# A nanobody against an IS402-like domain

A binder at this site has to cover exposed aromatic rings on a largely helical surface while accommodating the lysines, arginines and acidic residues around them. Burying the rings is generally favorable, but burying a charge without a partner is costly. The target was a bacterial insertion element IS402-like domain-containing protein, and the binder was a 121-residue nanobody.

Target sequence: MTRKAYDTDLTDQEWAHLESYFSKHRTYKWSKRELVNATLYITKTGCQWRMLPHDFPPYPTVWSFFRRAKESGLWDTILTELVKKSD

Starting nanobody: QVQLQESGGGLVQAGGSLRLSCAASGTIVSDNIMGWYRQAPGKEREFVAAILPGGVTDYADSVKGRFTISRDNAKNTVYLQMNSLKPEDTAVYYCAVALASRRSLSLVYYWGQGTQVTVSS

Backbone model:
């Protein structure tokens, strides 16, 4: 079921604009939308990694996602798309 | 402010070992994501290894099983033990700390000056 919504979460419209940059989900365990939400929670709040709420994916998983997204250019693309939407 | 000082680089024969050190000030290594990156001539800087606050480690596929990241919290120092070195490991190795930034909505990296590792065949 859905977890508690945070003010830092992607809206449905924001996710719709980002979804095509991701490959299709291979497993049910960790959705790409939730990995982005967890990363945005950390960057927007500045919380320590170990304090990431447990209703997100585990923080080591979030770190691995971010590292790979940064390496591939995906994270920079995500931020660019989110800025475009806020305009 | 945050300062990172690498040491332990040098020239080594293929198959050899080196241990890199990164002494940190202005940040606590056990509270942050600490990492090693490397840059070979003509290439982009690439991820090598990270150690997370809880001690969980993450490695690039190319170094798994050969390199070990660790830290000594009392010395506020991070290490990279590099075994079974190959010529393709030749690069400048940089210590880094990744800190959250609300301004950029990303992690911002702070870098050391780098230490040269050269692996001869």
């Amino acid at each position: 079921m859905t977890r508690k919504a945070y003010d830092t979460d992607l809206t449905d419209q924001e996710w719709a604009h980002l979804e095509s940059y991701f490959s299709k989900h291979r497993t049910y365990k960790w959705s790409k939308r939730e990995l982005v939400n967890a990363t945005l929670y950390i960057t927007k709040t500045g919380c320590q990694w170990r304090m990431l709420p447990h209703d997100f994916p585990p923080y080591p998983t979030v770190w691995s996602f971010f590292r790979r997204a940064k390496e591939s250019g995906l994270w920079d693309t995500i931020l660019t798309e989110l800025v475009k939407k806020s305009d | 402010q945050v300062q990172l000082q690498e040491s332990g680089g040098g020239l080594v024969q293929a198959g050899g070992s080196l241990r890199l050190s990164c002494a940190a000030s202005g940040t606590i290594v056990s509270d942050n994501i600490m990492g090693w990156y490397r840059q070979a001539p003509g290439k982009e800087r690439e991820f090598v290894a990270a150690i997370l606050p809880g001690g969980v480690t993450d490695y690039a596929d190319s170094v798994k099983g050969r390199f070990t990241i660790s830290r000594d919290n009392a010395k506020n120092t991070v290490y990279l033990q590099m075994n079974s070195l190959k010529p393709e490991d030749t690069a400048v190795y940089y210590c880094a700390v990744a800190l959250a930034s609300r301004r950029s909505l990303s992690l911002v990296y702070y870098w050391g000056q780098g230490t040269q590792v050269t692996v001869s065949s």

All structures and binding changes here were computed by a predictive model, and none was measured. Numbering runs sequentially along each chain, with no antibody scheme applied. Substitutions always belong to the binder, and each trial was built on and compared with the parent sequence, meaning the best design up to that point.

## CDR3 and the contacts around target W63

Trial 1 changed A to T at position 100 and L to F at position 105, both in CDR3. A100 had only grazed target I42, T43 and G46, while L105 lay against target K44 and L79 and made a backbone hydrogen bond to target W75. Relative to the parent sequence, predicted affinity was raised. T100 reached target W49, and F105 kept the leucine's contacts and added target T43. Binder Y37 and S106 also gained hydrogen bonds to target E71 and K70, respectively. Fuller packing may explain the gain, though neither substitution was tested alone. Both were carried forward.

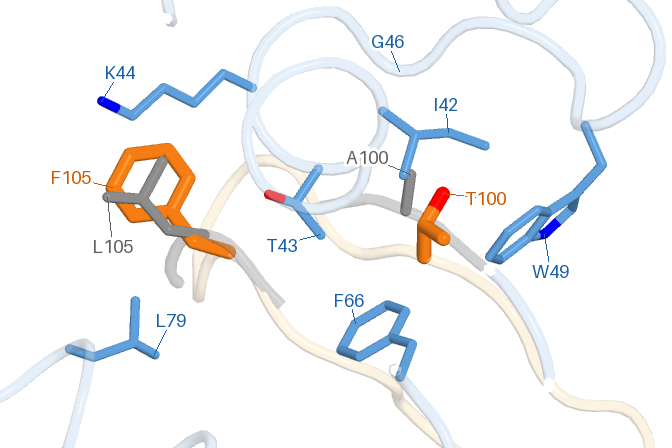
L105F and A100T near target T43, K44, W49 and L79, with old side chains in gray, new ones in orange and target residues in blue. In every panel, a dashed line is a polar contact in that particular model; the text goes by what most predictions agree on, which may be fewer bonds.

Trial 2 changed I to G at position 33 in CDR1, with A to L at position 50 and D to L at position 58 in CDR2. I33 had rested on target W49 and W63, A50 had brushed W63, and D58 had hydrogen-bonded to that ring and formed a salt bridge with target R67. Engineered into the parent sequence, these substitutions greatly loosened predicted binding. The model found no reliable placement for the binder, plausibly because hydrophobic cover and a charge pair were removed together.

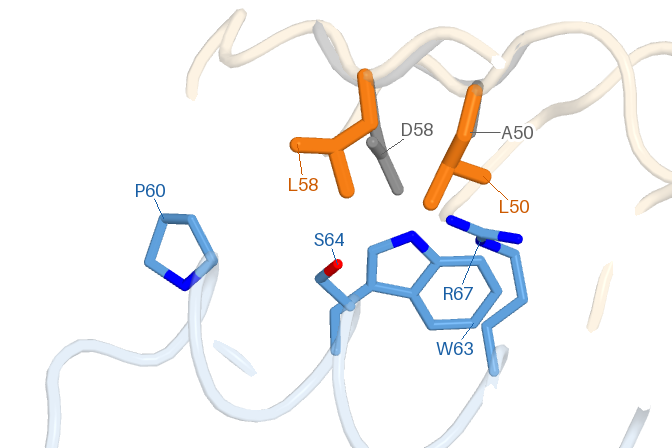
D58L and A50L overlaid on the parent's pose, near target P60, W63, S64 and R67.

Trial 3 changed I to P at position 33 and R to I at position 102. The isoleucine had covered target W49 and W63, and R102 in CDR3 had hydrogen-bonded to the backbone of target K44 while lying along T45 and G46. The variant was predicted to be a far worse binder than the parent sequence, and its orientation was uncertain. Proline may have distorted CDR1, and an isoleucine side chain cannot donate a hydrogen bond.

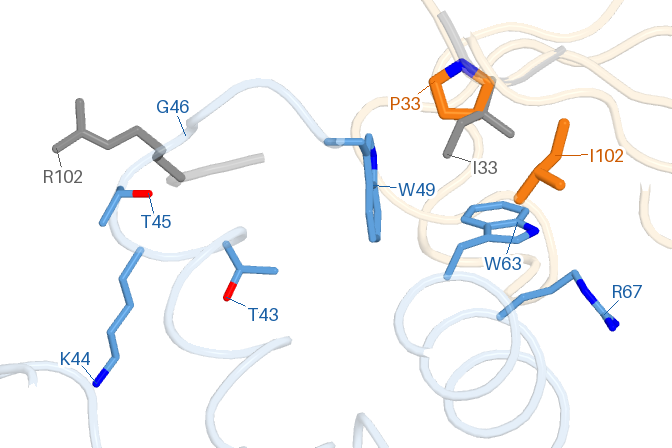
R102I and I33P overlaid on the parent's pose, near target K44, T45, G46, W49 and W63.

## CDR2 and the patch formed by target Y59, P60 and W63

Trial 4 changed L to W at position 52, where the CDR2 leucine had nestled against target Y59, P60 and W63. The modelled complex held together much less tightly than the parent's. No dependable binding geometry emerged. Since this substitution was made alone, the likely reading is that a rigid indole was too large for the space leucine filled.

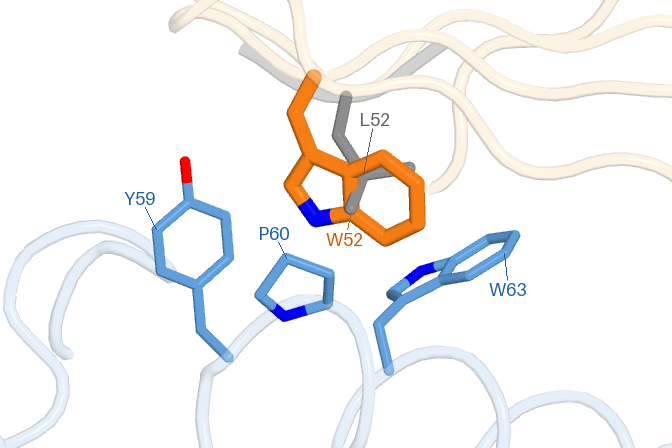
L52W beside target Y59, P60 and W63.

Trial 5 changed L to Y at position 52, A to V at position 98 and F to L at position 105. L52 had occupied the same patch, A98 in CDR3 had touched target W63, and F105 had lain against target T43, K44 and L79. With these substitutions, predicted binding went down sharply, and the binder could not be placed with confidence. Leucine at 105 had been part of the starting design, so suspicion fell mainly on the aromatic ring at 52.

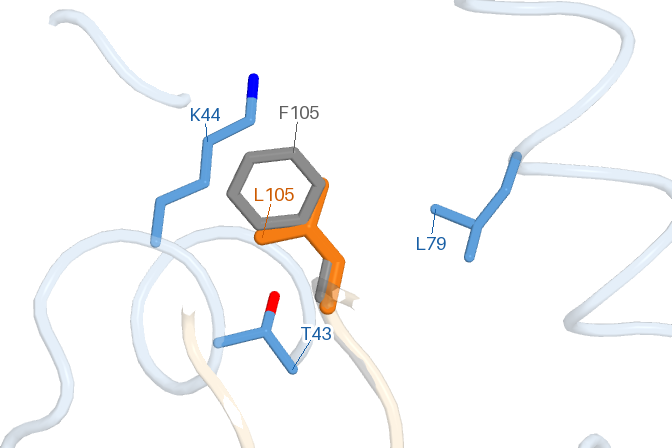
F105L beside target T43, K44 and L79.

Trial 6 changed L to W at position 52, P to Q at position 53 and L to W at position 107. Next to L52 and its patch, P53 had contacted target R50, while L107 in CDR3 had sat against target W63, F66 and K70. Taking on all three brought a large predicted loss of binding, again without a trustworthy complex. W52 had done as much alone, so little could be learned about the other two.

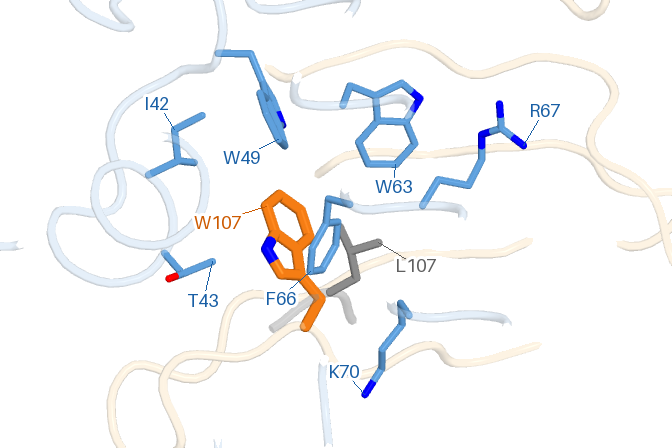
L107W among target W49, W63, F66, R67 and K70.

## The tryptophan face and its polar rim

Trial 7 changed A to I at position 98, where alanine had offered only a methyl group to target W63. Against the parent sequence, computed affinity rose. I98 met the same ring, and binder D58 regained packing against it, although binder Y37 lost its hydrogen bond to target E71. The larger aliphatic side chain probably covered the indole more completely. This substitution earned the credit alone and was kept.

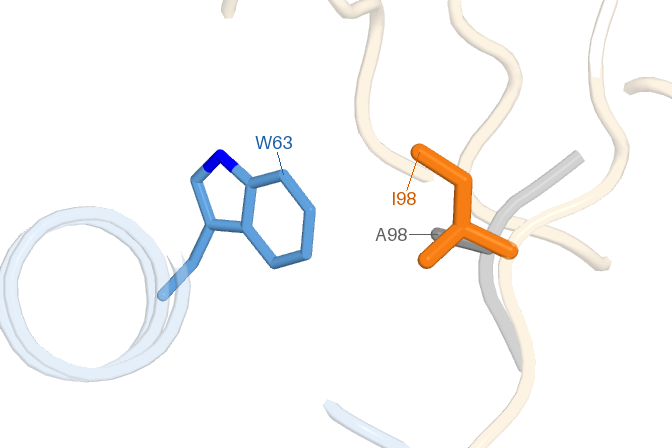
A98I beside target W63.

Trial 8 changed I to W at position 33, where isoleucine had spanned target W49 and W63. Introduced into the parent sequence, tryptophan severely weakened predicted binding. It touched both rings and reached target Y59 too, but binder D58 lost its hydrogen bond and packing with target W63, and binder T100 traded packing on target W49 for a hydrogen bond. The added bulk seems to have disturbed neighboring contacts worth more than those it created.

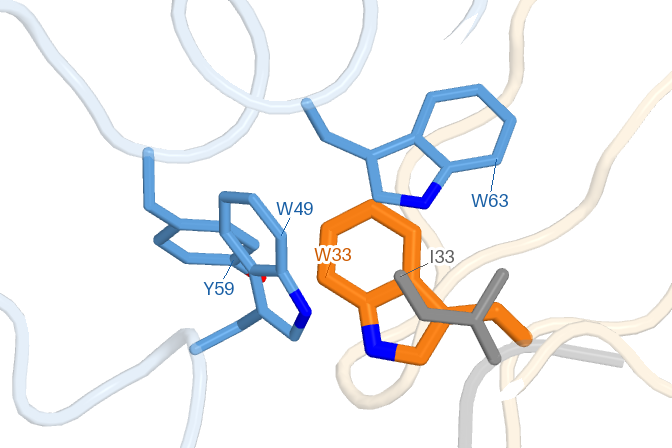
I33W beside target W49, Y59 and W63.

Trial 9 changed D to E at position 58, R to Q at position 102 and F to L at position 105. D58 had engaged target W63 and R67, R102 had bonded to the backbone of target K44, and F105 had covered target T43, K44 and L79. This variant was predicted to be a better binder than the parent sequence.

E58 kept the hydrogen bond and salt bridge and also bonded to target S64. Q102 bonded to the backbone of both target K44 and T45, L105 retained the phenylalanine's partners, and binder Y37 and Y109 gained hydrogen bonds to target E71. Glutamate's longer reach and the removal of a positive charge near a lysine could both have helped, but their shares were not separable. All three substitutions were carried forward.

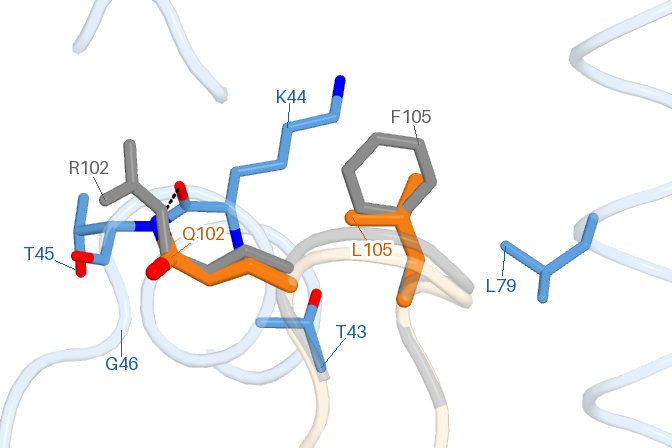
F105L and R102Q near target T43, K44, T45, G46 and L79.

## The loop at target G46 and the charged edges

Trial 10 changed G to Y at position 54 and T to Y at position 100. G54 in CDR2 had made a backbone hydrogen bond to target Y59, and T100 had rested on target W49. The resulting complex was predicted to be much less tight than the parent's. Y54 touched target R50 but lost the glycine's bond. Y100 spread over target I42, T43, G46 and W49 and bonded to the backbone of G46 and C47. The lost CDR2 bond or crowding at 100 may have outweighed these additions.

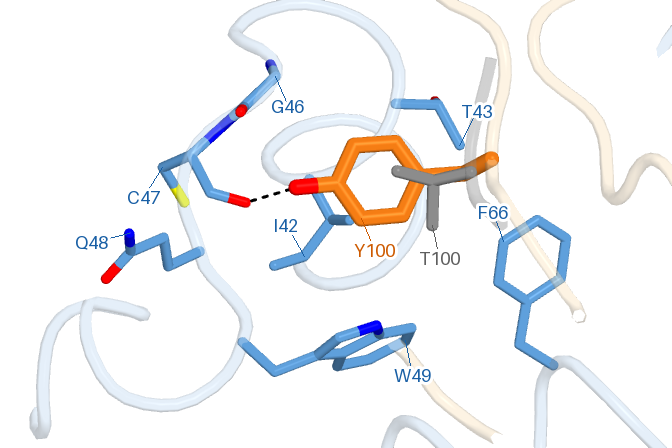
T100Y near target I42, T43, G46, C47 and W49.

Trial 11 changed E to R at position 58 and Y to G at position 109. E58 had bonded to target W63 and S64 and paired with R67, while Y109 in CDR3 had bonded to target E71. Making both substitutions sent predicted binding steeply down and left no convincing docked structure. Arginine facing target R67 would be expected to repel it, and glycine removed the hydroxyl that had served target E71.

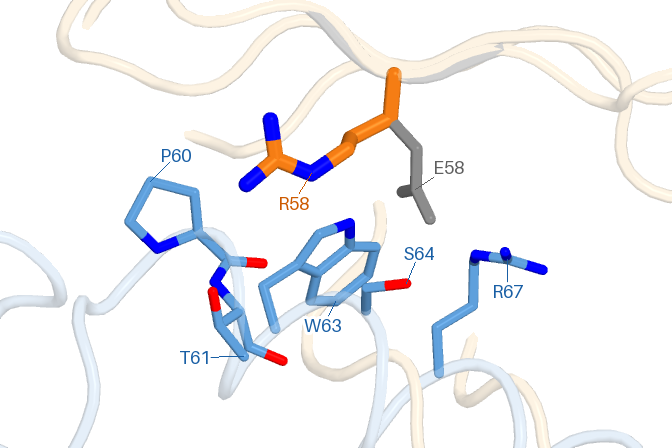
E58R overlaid on the parent's pose, near target W63, S64 and R67.

Trial 12 changed T to F at position 100 and Q to R at position 102. T100 had contacted target W49, and Q102 had bonded to the backbone of target K44 and T45. The result was a major loss of computed binding. F100 touched target I42, G46 and W49, while R102 kept the bond to K44 but not to T45. Arginine had been present in earlier parents, so an oversized ring at 100 was the stronger suspect, though both may have contributed.

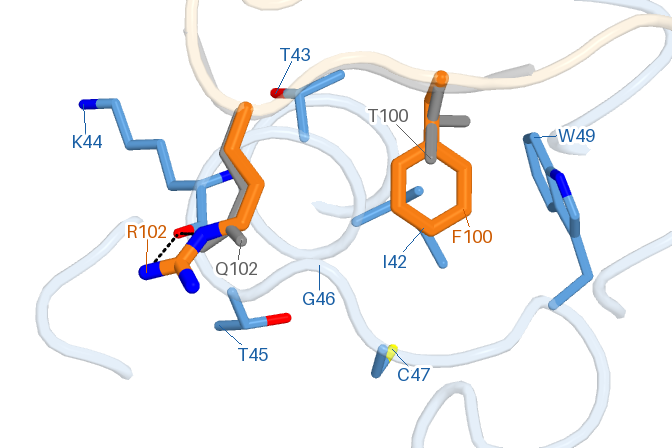
Q102R and T100F near target I42, K44, T45, G46 and W49.

Trial 13 changed G to A at position 54, T to S at position 100 and S to E at position 101. G54 had bonded to target Y59, T100 had leaned on target W49, and S101 had skimmed target T43. Compared with the parent sequence, predicted affinity was greatly lowered. A54 kept the backbone bond and E101 remained peripheral, but S100 touched target G46 in place of W49. Binder Y37 also let go of target E71, and binder Q102 lost its bond to target K44. Threonine's methyl group may have helped seat the loop.

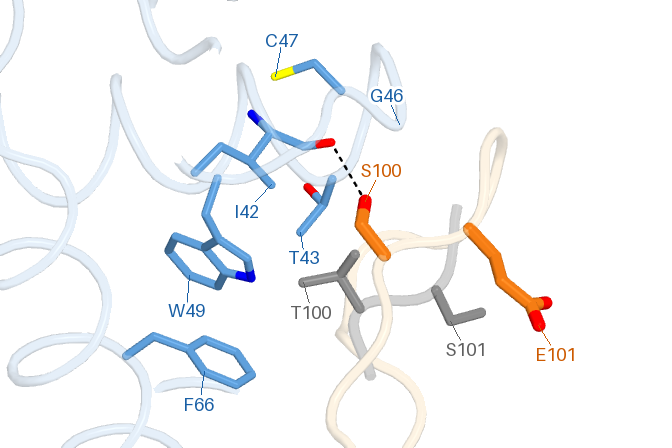
T100S and S101E near target T43, G46 and W49.

## The pocket at target K44 and L79, and its supporting contacts

Trial 14 changed L to K at position 99, L to G at position 105 and Y to D at position 109. L99 had no persistent target partner, L105 had filled the space by target T43, K44 and L79, and Y109 had bonded to target E71. Built into the parent sequence, the substitutions loosened modelled binding drastically. The binder shifted, leaving K99 just touching target W49, G105 bonded through its backbone to target K70, and D109 without a lasting contact. Emptying the pocket and putting an acid near target E71 were both plausible causes.

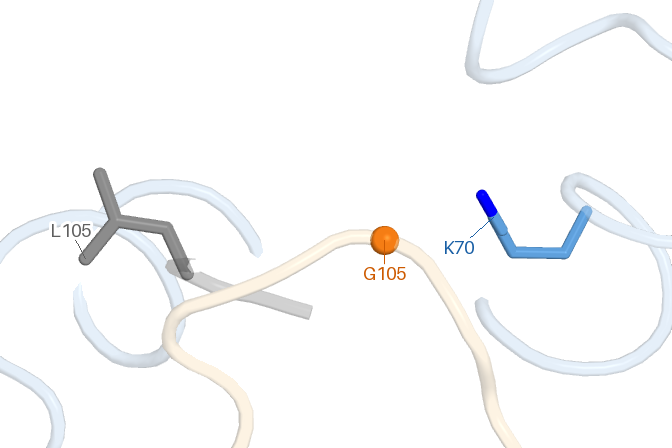
L105G near target K70, with the parent binder overlaid on the new pose.

Trial 15 changed I to T at position 33 and E to D at position 58. I33 had bridged target W49 and W63, and E58 had engaged target W63, S64 and R67. By prediction, this was a much poorer binder than the parent sequence. T33 reached only target W63, while D58 kept the salt bridge but lost the hydrogen bonds. Both shorter side chains appeared to fall short of their partners, although aspartate had served in earlier parents.

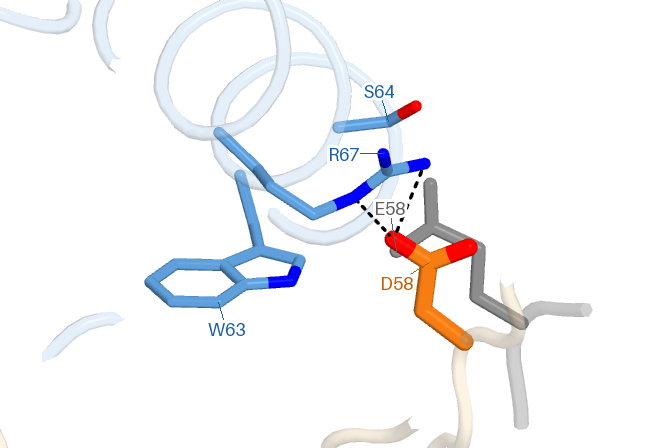
E58D beside target W63, S64 and R67.

Trial 16 changed A to L at position 50, G to H at position 54 and L to P at position 105. A50 had been at the fringe of target W63, G54 had bonded to target Y59, and L105 had combined pocket packing with a backbone bond to target W75. The computed complex was far less tight than the parent's, and its geometry was unresolved. Added bulk might have crowded CDR2, or proline might have bent CDR3 out of shape.

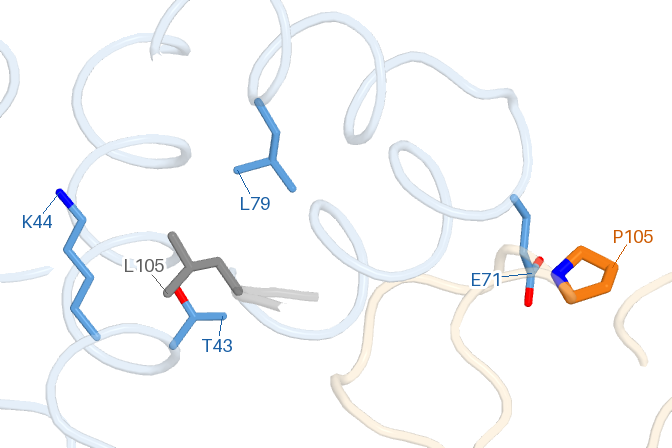
L105P overlaid on the parent's pose, near target T43, K44 and L79.

Trial 17 changed L to A at position 105 and S to V at position 106. The leucine had contacted target T43, K44, W75 and L79, and the serine had hydrogen-bonded to target K70. With this pair in place, predicted binding fell a long way. A105 retained only target T43, and V106 scarcely met target K70. An underfilled pocket and a missing hydroxyl offered a straightforward explanation.

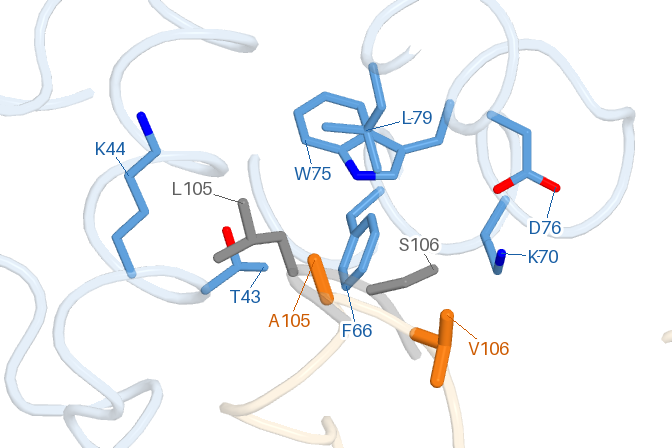
L105A and S106V near target T43, K44, K70, W75 and L79.

Trial 18 changed I to S at position 98 and L to I at position 105. I98 had covered target W63, and L105 had sat among target T43, K44 and L79. Adopting both substitutions led to a large loss of predicted binding. Each new residue kept its predecessor's partners, and only the packing of binder Y37 on target E71 disappeared, so the contacts did not explain the size of the drop. Poorer cover of the indole by serine would fit the gain from isoleucine in trial 7.

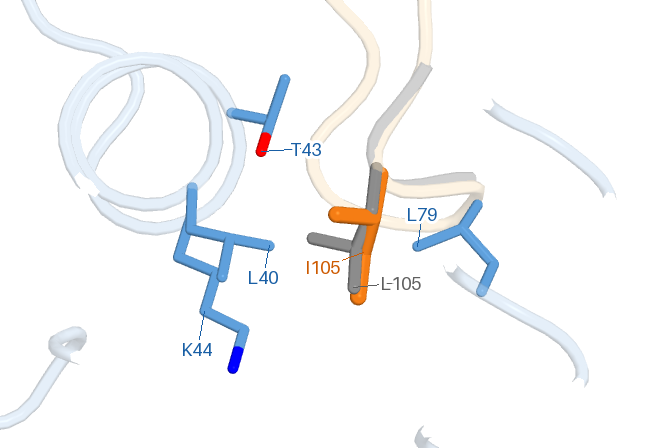
L105I beside target L40, T43, K44 and L79.

Trial 19 changed I to V at position 33, T to P at position 100 and Y to D at position 109. I33 had touched target W49 and W63, T100 had touched W49, and Y109 had bonded to target E71. Relative to the parent sequence, modelled affinity was much reduced. V33 kept both tryptophans, but P100 moved to target Q48, D109 had no stable partner, and binder Q102 lost its bonds to the target backbone. A reshaped CDR3 and repulsion from target E71 seemed likelier causes than the valine.

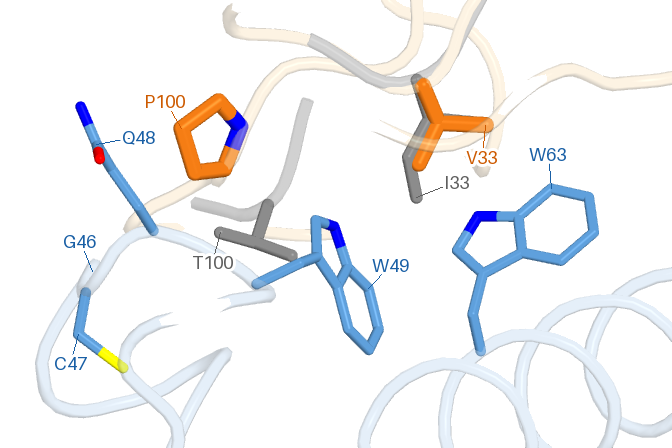
T100P and I33V near target Q48, W49 and W63, with the parent binder overlaid on the new pose.

## The assembled interface

The best design came from trial 9. It had a confidently modelled interface and was predicted to bind far better than the starting nanobody. It carried D to E at position 58, A to I at position 98, A to T at position 100 and R to Q at position 102, with position 105 back at leucine.

Final nanobody: QVQLQESGGGLVQAGGSLRLSCAASGTIVSDNIMGWYRQAPGKEREFVAAILPGGVTEYADSVKGRFTISRDNAKNTVYLQMNSLKPEDTAVYYCAVILTSQRSLSLVYYWGQGTQVTVSS

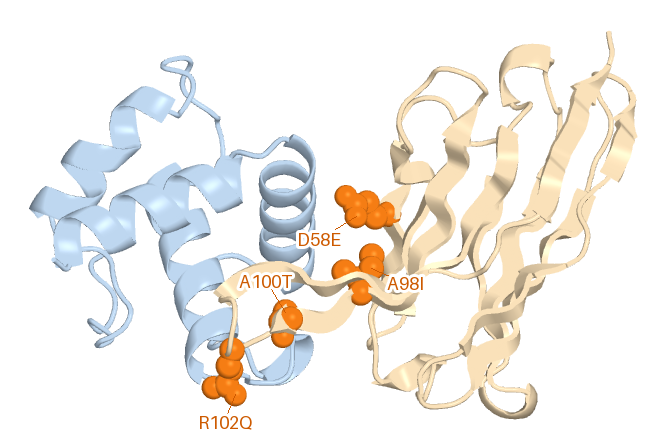
The whole final complex, with the target in pale blue, the binder in pale orange and side chains that differ from the start as orange spheres.

The predictions favored medium-sized aliphatic side chains over the target's aromatic face: binder I33, L52, I98 and L107 around target W63, with I33 and the compact T100 against target W49. Position 105 suited leucine or phenylalanine, both large enough to span target T43, K44 and L79. Around this core, they favored an acid at 58, best represented by glutamate, for target W63, S64 and R67, and glutamine at 102 for the backbone of target K44 and T45. The best design also kept glycine at 54 by target Y59, serine at 106 for target K70, and tyrosines at 37 and 109 for target E71.

The predictions argued most directly against tryptophan at 33 or 52. Less certainly, because the substitutions came in groups, they disfavored aromatic rings at 100, very small side chains at 33, 98 or 105, prolines at the CDR1 and CDR3 contact positions tried, and like charges facing target R67 or E71.